A binder to this site on the four helix bundle protein from a Deltaproteobacteria bacterium had to solve a mixed chemical problem. Aromatic and aliphatic side chains lay exposed along the helices and an adjoining loop, with acidic and basic residues among them, so greasy surface had to be covered without stranding a charge.

Target sequence: MLRVYWVSLEVVAELRPVIARIERHDRDLARQTKKASTSVPLNIAEGSFAHGGHRRERYQTACSSMRETMACCHAAEAAGYEPRVAEGTYAKMREVIGTLVNNLKR

Starting nanobody (VHH) sequence: QVQLQESGGGLVQAGGSLRLSCAVSGSIRSIRAMGWYRQAPGKQREFVASIFSEWLKLYRDSVKGRFTISRDNAKNTVYLQMNSLKPEDTAVYYCNAALRKGSSYREPADYWGQGTQVTVSS

Predicted starting complex, target first:
């Protein structure tokens, strides 16, 4: 699943200024966003050459972490922190989630 | 044609250090990321570390604090400084690079080196 790994790294890079804007208002939400987003590519990388339950567990964690990342971004928007997440960045997040979900159905 | 060459492997005593290098050569437009994987005999290849930028480095949990990944963009070279080595770090270490041939993230090509042996004796 190496392509999804690279897409998830692009999301992390694109979220760097987003996290900085959140941090001006809410340090805890910024930290949570950073941890969730960086967890995604790590778990994809750890699962890439694994088999069976270990692969499933890593990909499930990556998927949950990307959903949490989206939720943190949405929470920042709702709180008025103006994180300014690009729609293209959200689209990449949905692509990663969708690919992981499809992989887990196998 | 793109080529990755690893160097710096060898035999070292537990607690010792090694520095791996991986140079990327050939027709290179841009490098998106570089990293290291490893494979012990009879085991699956596993992620070790990757570098996307100086502020975005990822490490396998078992190597955090002991291994440091770095990159020299002028030389298209990635390094893995391995400290406090343990027998369980014994493996063939593979360099990996993702290159962009166009502007789309959907087309990065993955390239792999031949591997370099690291053996940590107790």
């Amino acid at each position: 699943m190496l392509r999804v790994y690279w897409v998830s790294l692009e999301v992390v890079a694109e979220l760097r200024p987003v996290i900085a804007r959140i941090e001006r208002h809410d340090r805890d939400l910024a930290r949570q966003t950073k941890k969730a987003s960086t967890s995604v590519p790590l778990n994809i990388a750890e699962g890439s050459f694994a088999h069976g339950g270990h692969r499933r567990e890593r990909y499930q964690t990556a998927c949950s972490s990307m959903r949490e990342t989206m939720a943190c971004c949405h929470a920042a928007e709702a709180a008025g922190y103006e994180p300014r997440v690009a729609e293209g960045t959200y689209a990449k997040m949905r692509e990663v989630i969708g690919t992981l979900v499809n992989n887990l159905k196998r | 044609q793109v080529q990755l060459q690893e160097s710096g492997g060898g035999l070292v005593q537990a607690g010792g250090s090694l520095r791996l290098s991986c140079a990327v050569s050939g027709s290179i437009r841009s490098i998106r990321a570089m990293g290291w994987y490893r494979q012990a005999p009879g085991k699956q290849r596993e992620f070790v570390a990757s570098i996307f930028s100086e502020w975005l480095k990822l490490y396998r949990d078992s190597v955090k604090g002991r291994f440091t990944i770095s990159r020299d963009n002028a030389k298209n070279t990635v390094y893995l400084q391995m400290n406090s080595l343990k027998p369980e770090d014994t493996a063939v270490y593979y360099c990996n690079a993702a290159l962009r041939k166009g502007s789309s993230y959907r087309e990065p090509a993955d390239y792999w080196g031949q591997g370099t042996q690291v053996t940590v004796s107790s």

All structures and binding outcomes here were computed predictions, and none was measured. Numbering is sequential along each chain and follows no antibody scheme. A script chose the replacements and made each variant from the current lead, initially the starting nanobody.

## Variant 1: positions 52 and 110

The first variant had threonine in place of Phe52 in CDR2 and tryptophan in place of Asp110 in CDR3. Phe52 had rested on the target's Leu9, Glu10 and Ala13, while Asp110 had touched its Leu2 and Trp6, hydrogen bonding to the latter. The predicted consequence was weakened binding. No reliable pose emerged, and the effects of losing a ring and adding bulk could not be separated.

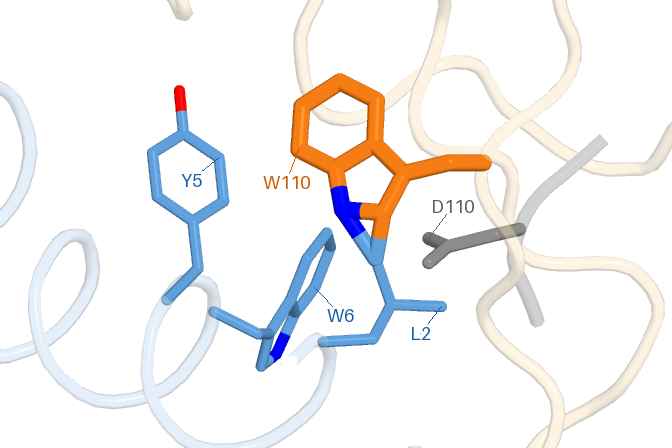
Tryptophan in place of Asp110, with the old side chain gray, the new one orange, and target Leu2, Tyr5 and Trp6 blue. These views use one predicted model apiece and draw its polar contacts as dashes; the discussion ignores those that don't recur across predictions.

## Variant 2: position 50

Asparagine went in place of Ser50, a CDR2 residue that hydrogen bonded to target Tyr5. In the prediction, this variant looked like a worse binder than the current lead. Its placement was uncertain, but the longer amide may not have fitted where a small hydroxyl had.

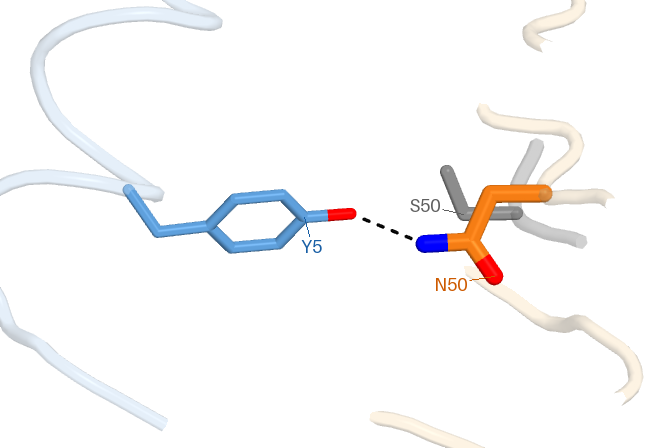
Asparagine in place of Ser50, beside target Tyr5.

## Variant 3: position 52

Leucine in place of Phe52 exchanged the ring lying on target Leu9, Glu10 and Ala13 for a branched aliphatic group. Grafting it onto the current lead loosened the predicted grip. The model gave no dependable contacts, though the result suggested that hydrophobicity alone could not substitute for a broad, flat ring.

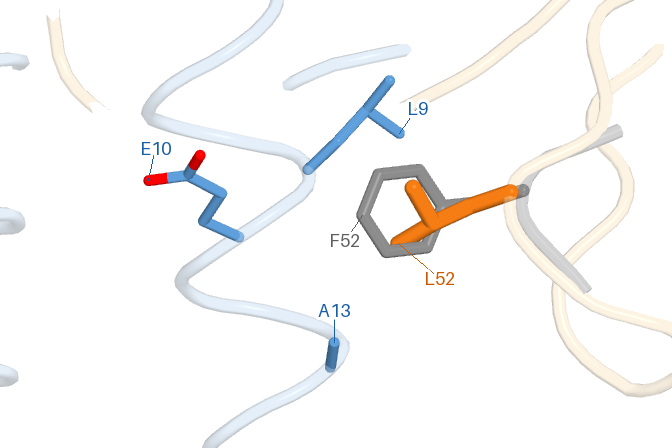
Leucine in place of Phe52, with target Leu9, Glu10 and Ala13.

## Variant 4: position 55

This variant carried tyrosine in place of Trp55, whose indole extended from CDR2 onto target Ala13 and Arg16. The replacement left the nanobody a weaker predicted binder, without a trustworthy pose. Tryptophan offers arginine a wide, electron-rich face, which a single ring perhaps could not match.

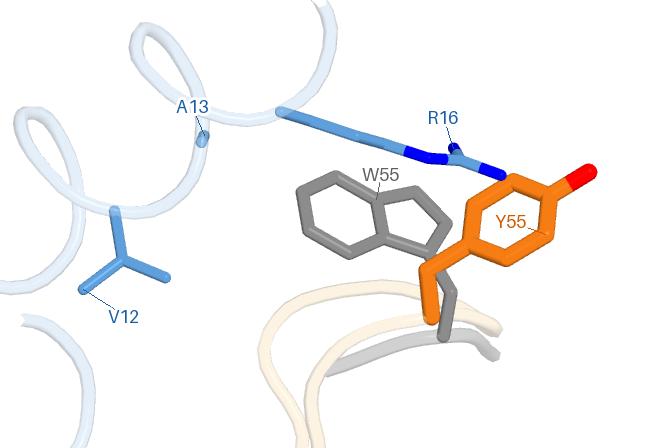
Tyrosine in place of Trp55, laid onto the earlier design's pose, with target Val12, Ala13 and Arg16.

## Variant 5: positions 55 and 106

Methionine in place of Trp55 came with serine in place of Arg106 in CDR3. The tryptophan had covered target Ala13 and Arg16, and the arginine had sat near the like charge of target Arg3. The resulting interface was computed to bind worse, and its geometry was unresolved. Any relief of charge repulsion may have been outweighed by losing the indole, although the serine was never tried alone.

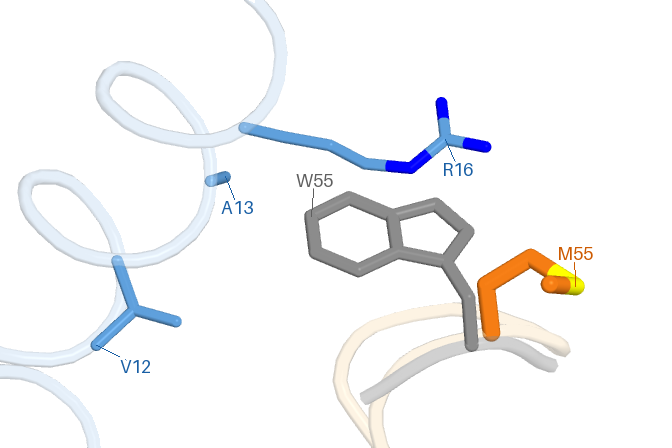
Methionine in place of Trp55, near target Val12, Ala13 and Arg16.

## Variant 6: positions 33 and 110

Lysine in place of Ala33 in CDR1 was paired with threonine in place of Asp110. Both old residues had touched target Trp6, with the aspartate also hydrogen bonding to it and contacting target Leu2. The prediction classed the pair as affinity-reducing. No convincing pose was found. A charged lysine against the indole was a plausible cost, but so was removing the aspartate.

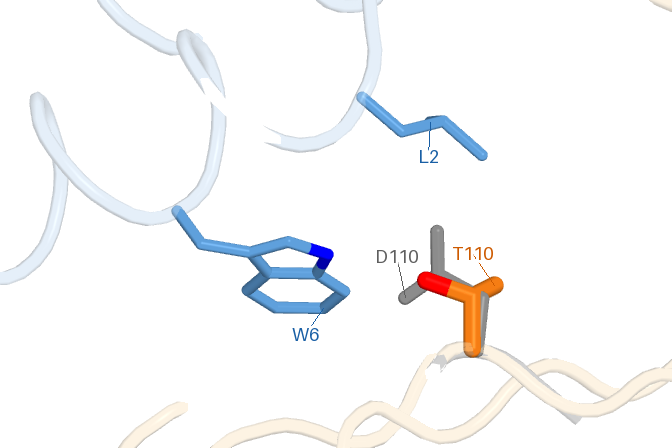
Threonine in place of Asp110, laid onto the earlier design's pose, with target Leu2 and Trp6.

## Variant 7: position 55

Asparagine in place of Trp55 put a small polar amide where the indole had met target Ala13 and Arg16. Weakened binding was the computed result, again with no settled pose. Together with the tyrosine variant, this suggested that the position depended on a large aromatic surface.

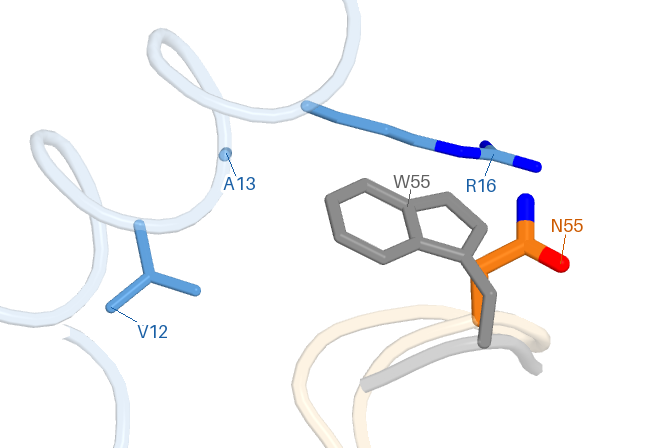
Asparagine in place of Trp55, laid onto the earlier design's pose, with target Val12, Ala13 and Arg16.

## Variant 8: positions 99 and 110

CDR3 received arginine in place of Leu99 and glutamate in place of Asp110. Leu99 had made no lasting target contact, whereas Asp110 had touched target Leu2 and Trp6 and hydrogen bonded to the indole. As modelled, this variant looked like a far better binder than the current lead, and both replacements were carried forward.

Arg99 also lacked a consistent target contact. Glu110 lay against target Trp6 without the hydrogen bond, and the binder's Pro108 newly met target Arg3. The loop may have settled into a more suitable shape, but these contacts did not fully explain so large a gain, and neither replacement could be credited alone.

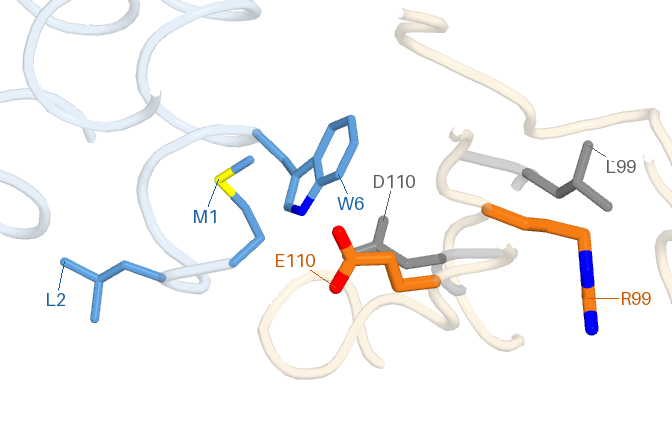
Glutamate in place of Asp110 and arginine in place of Leu99, with target Met1, Leu2 and Trp6.

## Variant 9: position 32

Asparagine went in place of Arg32, a CDR1 residue that formed a salt bridge with target Glu10. Adding it to the new lead loosened the modelled grip. Asn32 kept no regular contact with the target, although the binder's Trp55 gained one with target Val12. The short, neutral amide probably lacked the reach and charge to engage the glutamate.

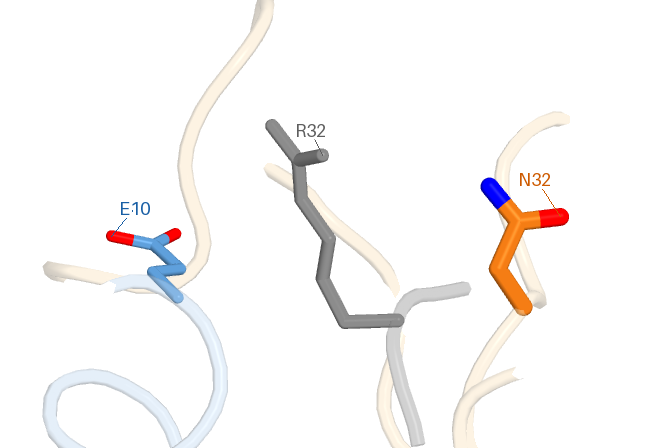
Asparagine in place of Arg32, with target Glu10.

## Variant 10: position 58

Proline in place of Leu58 altered a CDR2 residue that had leaned on target Pro41. This left the nanobody a far weaker binder in the prediction. Pro58 touched target Leu42 instead. Proline reaches less far than leucine and lacks a backbone amide hydrogen, so it may have disturbed both the contact and its own strand.

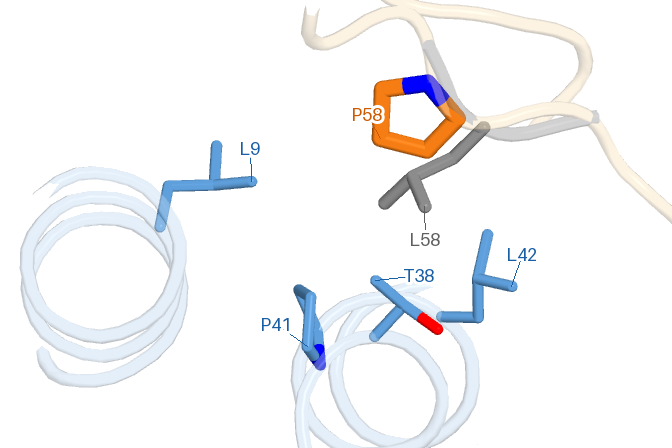
Proline in place of Leu58, with target Leu9, Thr38, Pro41 and Leu42.

## Variant 11: position 56

This variant had methionine in place of Leu56, the CDR2 residue that contacted target Val12 in the current lead. Its interface was predicted to bind far worse. The complex could not be modelled with confidence, leaving only the inference that a flexible, unbranched chain suited this spot less well than a compact, branched one.

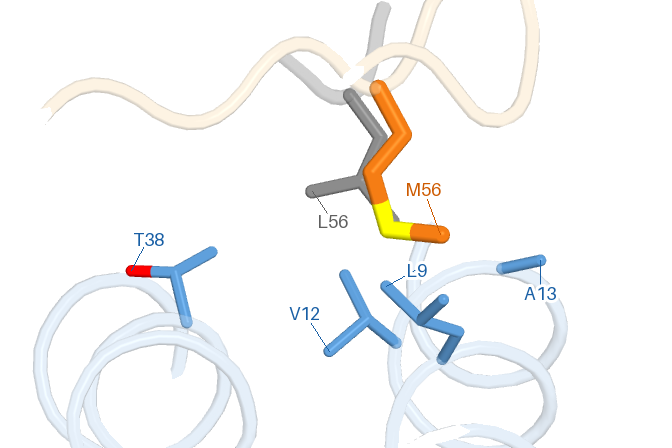
Methionine in place of Leu56, with target Leu9, Val12, Ala13 and Thr38.

## Variant 12: positions 56 and 100

Isoleucine in place of Leu56 accompanied lysine in place of Arg100 in CDR3. The leucine had touched target Val12, and the arginine had formed a salt bridge with target Glu10. The pair was computed to be strongly affinity-reducing.

Ile56 contacted target Val12 and Ala13, but Lys100 only grazed target Glu10, and the binder's Pro108 left target Arg3. The lost salt bridge was a plausible cause, since lysine keeps the charge without arginine's reach or paired hydrogen bond donors. Neither replacement was isolated, however.

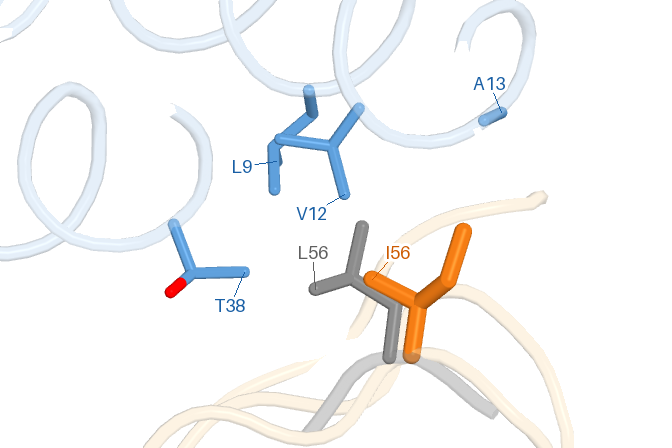
Isoleucine in place of Leu56, with target Leu9, Val12, Ala13 and Thr38.

## Variant 13: positions 58 and 96

Valine in place of Leu58 was combined with leucine in place of Asn96 in CDR3. Leu58 had rested on target Pro41, while Asn96 had only brushed target Trp6. The predicted consequence was greatly weakened binding, with no credible pose. Valine may have fallen short of the proline, or the new leucine may have crowded its neighbours.

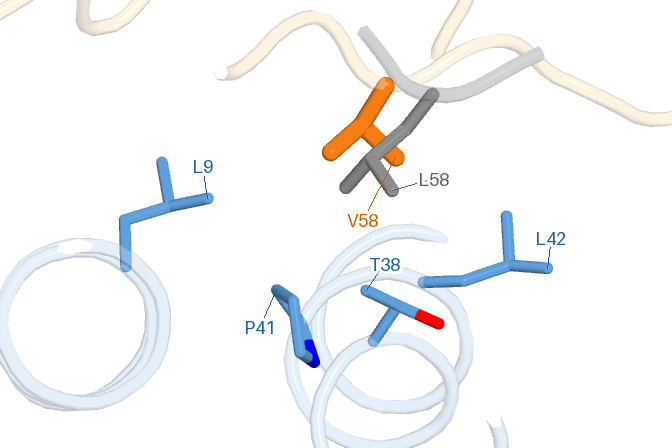
Valine in place of Leu58, with target Leu9, Thr38, Pro41 and Leu42.

## Variant 14: position 56

Phenylalanine in place of Leu56 brought a ring to the contact with target Val12. The modelled variant looked like a worse binder than the current lead. Phe56 reached both Leu9 and Val12 of the target, yet the binder's Pro108 lost target Arg3. The extra bulk may have shifted the nanobody, trading a local contact for a distant one.

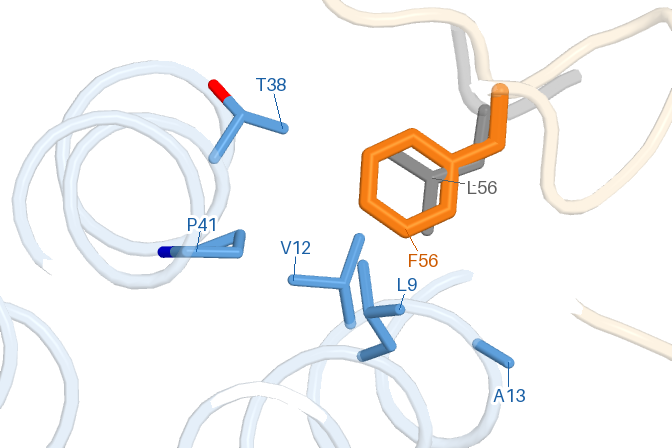
Phenylalanine in place of Leu56, with target Leu9, Val12, Ala13, Thr38 and Pro41.

## Variant 15: position 52

Leucine in place of Phe52 came up again, now in a lead where the ring lay on target Leu9 and Ala13. Grafting it on was predicted to loosen the grip sharply. Leu52 retained only the Ala13 contact, and the binder's Pro108 parted from target Arg3. Leucine had now fared worse in both backgrounds, probably because it could not span the same stretch of helix.

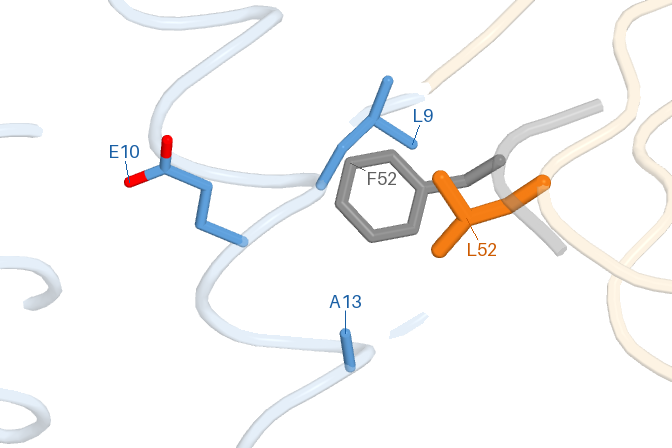
Leucine in place of Phe52, beside target Leu9, Glu10 and Ala13.

## Variant 16: position 50

Alanine in place of Ser50 removed the hydroxyl from the residue that hydrogen bonded to target Tyr5. That left a weaker predicted binder. Ala50 scarcely reached the tyrosine, and the bond was gone. Since asparagine had also lost ground, the position seemed to need both small size and a well-placed polar group.

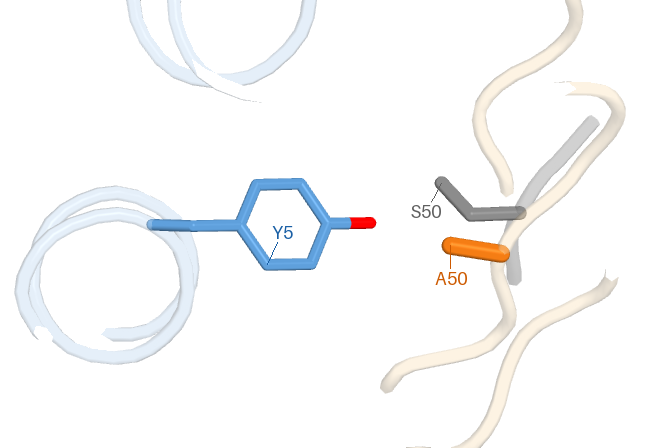
Alanine in place of Ser50, beside target Tyr5.

## Variant 17: position 33

Leucine went in place of Ala33, whose methyl group had touched target Trp6 from CDR1. This interface was computed to bind far better, and the variant became the current lead.

Leu33 nestled against target Tyr5, Trp6 and Leu9. Around it, the binder's Arg32 and Phe52 gained contact with target Trp6, and its Leu58 with target Leu9. Phe52 gave up target Ala13, and the binder's Arg106 lost a salt bridge to target Glu95. Leucine probably filled a hydrophobic hollow that alanine had left partly empty. The earlier lysine had offered length too, but with a charge and alongside another replacement.

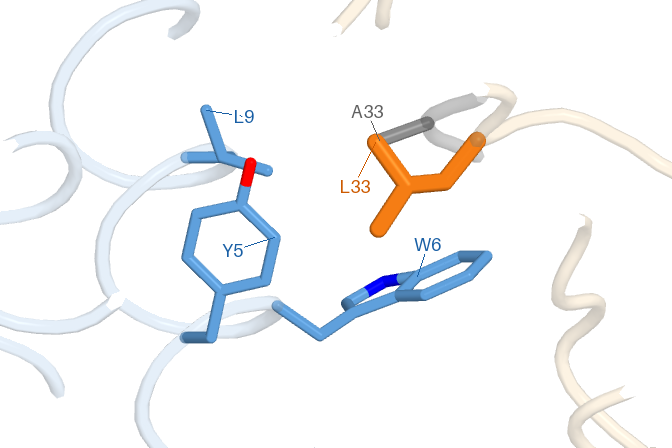
Leucine in place of Ala33, with target Tyr5, Trp6 and Leu9.

## Variant 18: position 57

Phenylalanine in place of Lys57 changed a CDR2 residue with no persistent target contact. The prediction classed it as affinity-neutral, and it was not kept. Phe57 likewise found no partner, probably because it faced away from the target. Elsewhere, the binder's Arg32 gained a salt bridge to target Glu10, and its Tyr105 a backbone hydrogen bond to target Arg3. Its Leu56 and Leu58 lost target Leu9, and its Ala98 lost target Leu2, perhaps offsetting those gains.

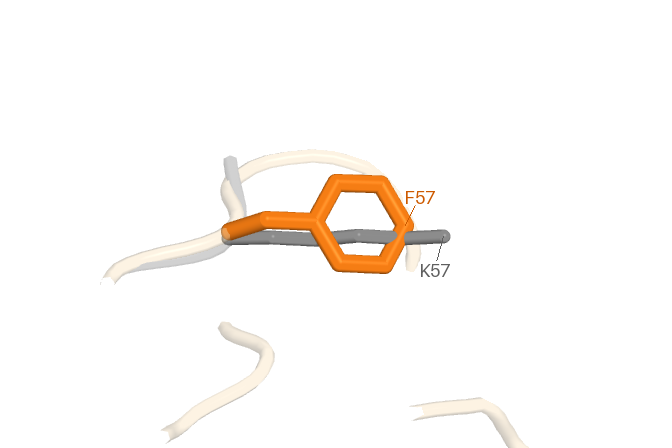
Phenylalanine in place of Lys57, with no target residue close enough to be drawn.

## Variant 19: position 56

Valine in place of Leu56 shortened a side chain that now touched target Leu9 and Val12. The predicted consequence was preserved binding, and the current lead retained leucine. Val56 kept target Val12 and exchanged Leu9 for Ala13, suggesting that a smaller branched residue could cover a comparable patch, at least with Leu33 present in the binder.

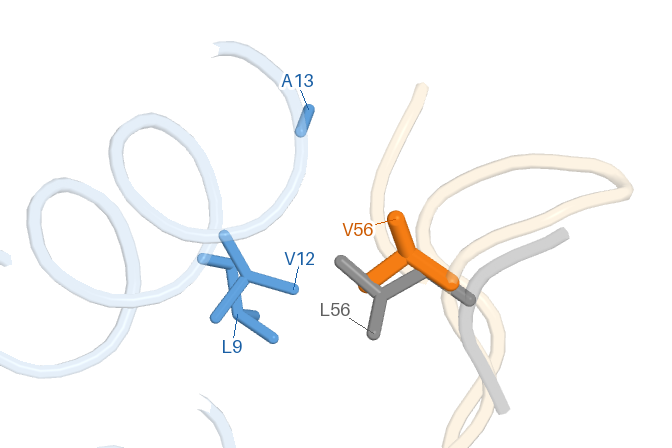
Valine in place of Leu56, with target Leu9, Val12 and Ala13.

## The resulting design and the target's preferences

The best design overall was variant 17, with leucine in place of Ala33, arginine in place of Leu99 and glutamate in place of Asp110. It was predicted to bind far better than the starting nanobody, through a confidently modelled interface.

Final sequence: QVQLQESGGGLVQAGGSLRLSCAVSGSIRSIRLMGWYRQAPGKQREFVASIFSEWLKLYRDSVKGRFTISRDNAKNTVYLQMNSLKPEDTAVYYCNAARRKGSSYREPAEYWGQGTQVTVSS

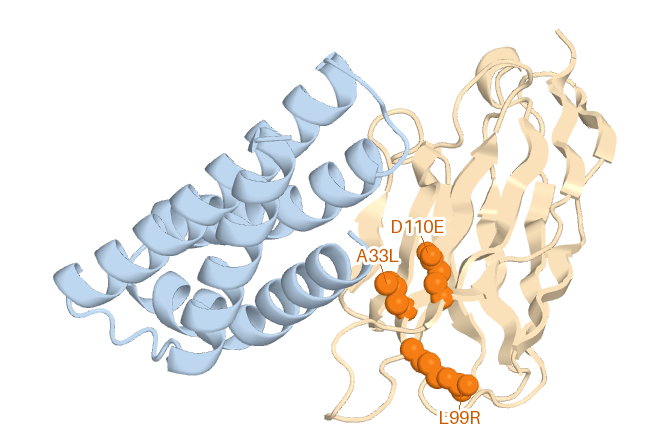
The whole final complex, with the target pale blue, the binder pale orange and the side chains that differ from the start as orange spheres.

The predictions favored close hydrophobic cover of target Tyr5, Trp6 and Leu9, with leucine at binder position 33, phenylalanine at 52 and a hydrogen bonding serine at 50. They also favored keeping the binder's Arg99 and Glu110 together, in a loop whose Pro108 ended up against target Leu2, Arg3 and Trp6. Arginine was preferred at binder position 32 and, less certainly, at 100. Both finally touched target Trp6, with Arg100 holding the salt bridge to target Glu10.

Further along the site, the models preferred tryptophan at binder position 55 against target Arg16, leucine or valine at 56 against target Val12, and leucine at 58 against target Pro41. The framework contacts were never varied: the binder's Tyr37, Arg45 and Trp112 met target Phe49, its Phe47 covered target Leu42, Ala45 and Glu46, and its Gln44 touched target Ala50 and His51.

In the binder, the predictions argued against shrinking the aromatics at 52 and 55, replacing Ser50 or Arg32, putting methionine or phenylalanine at 56, and putting proline at 58. Lysine at 33 or 100 was also suspect, though each had been tried only as part of a pair.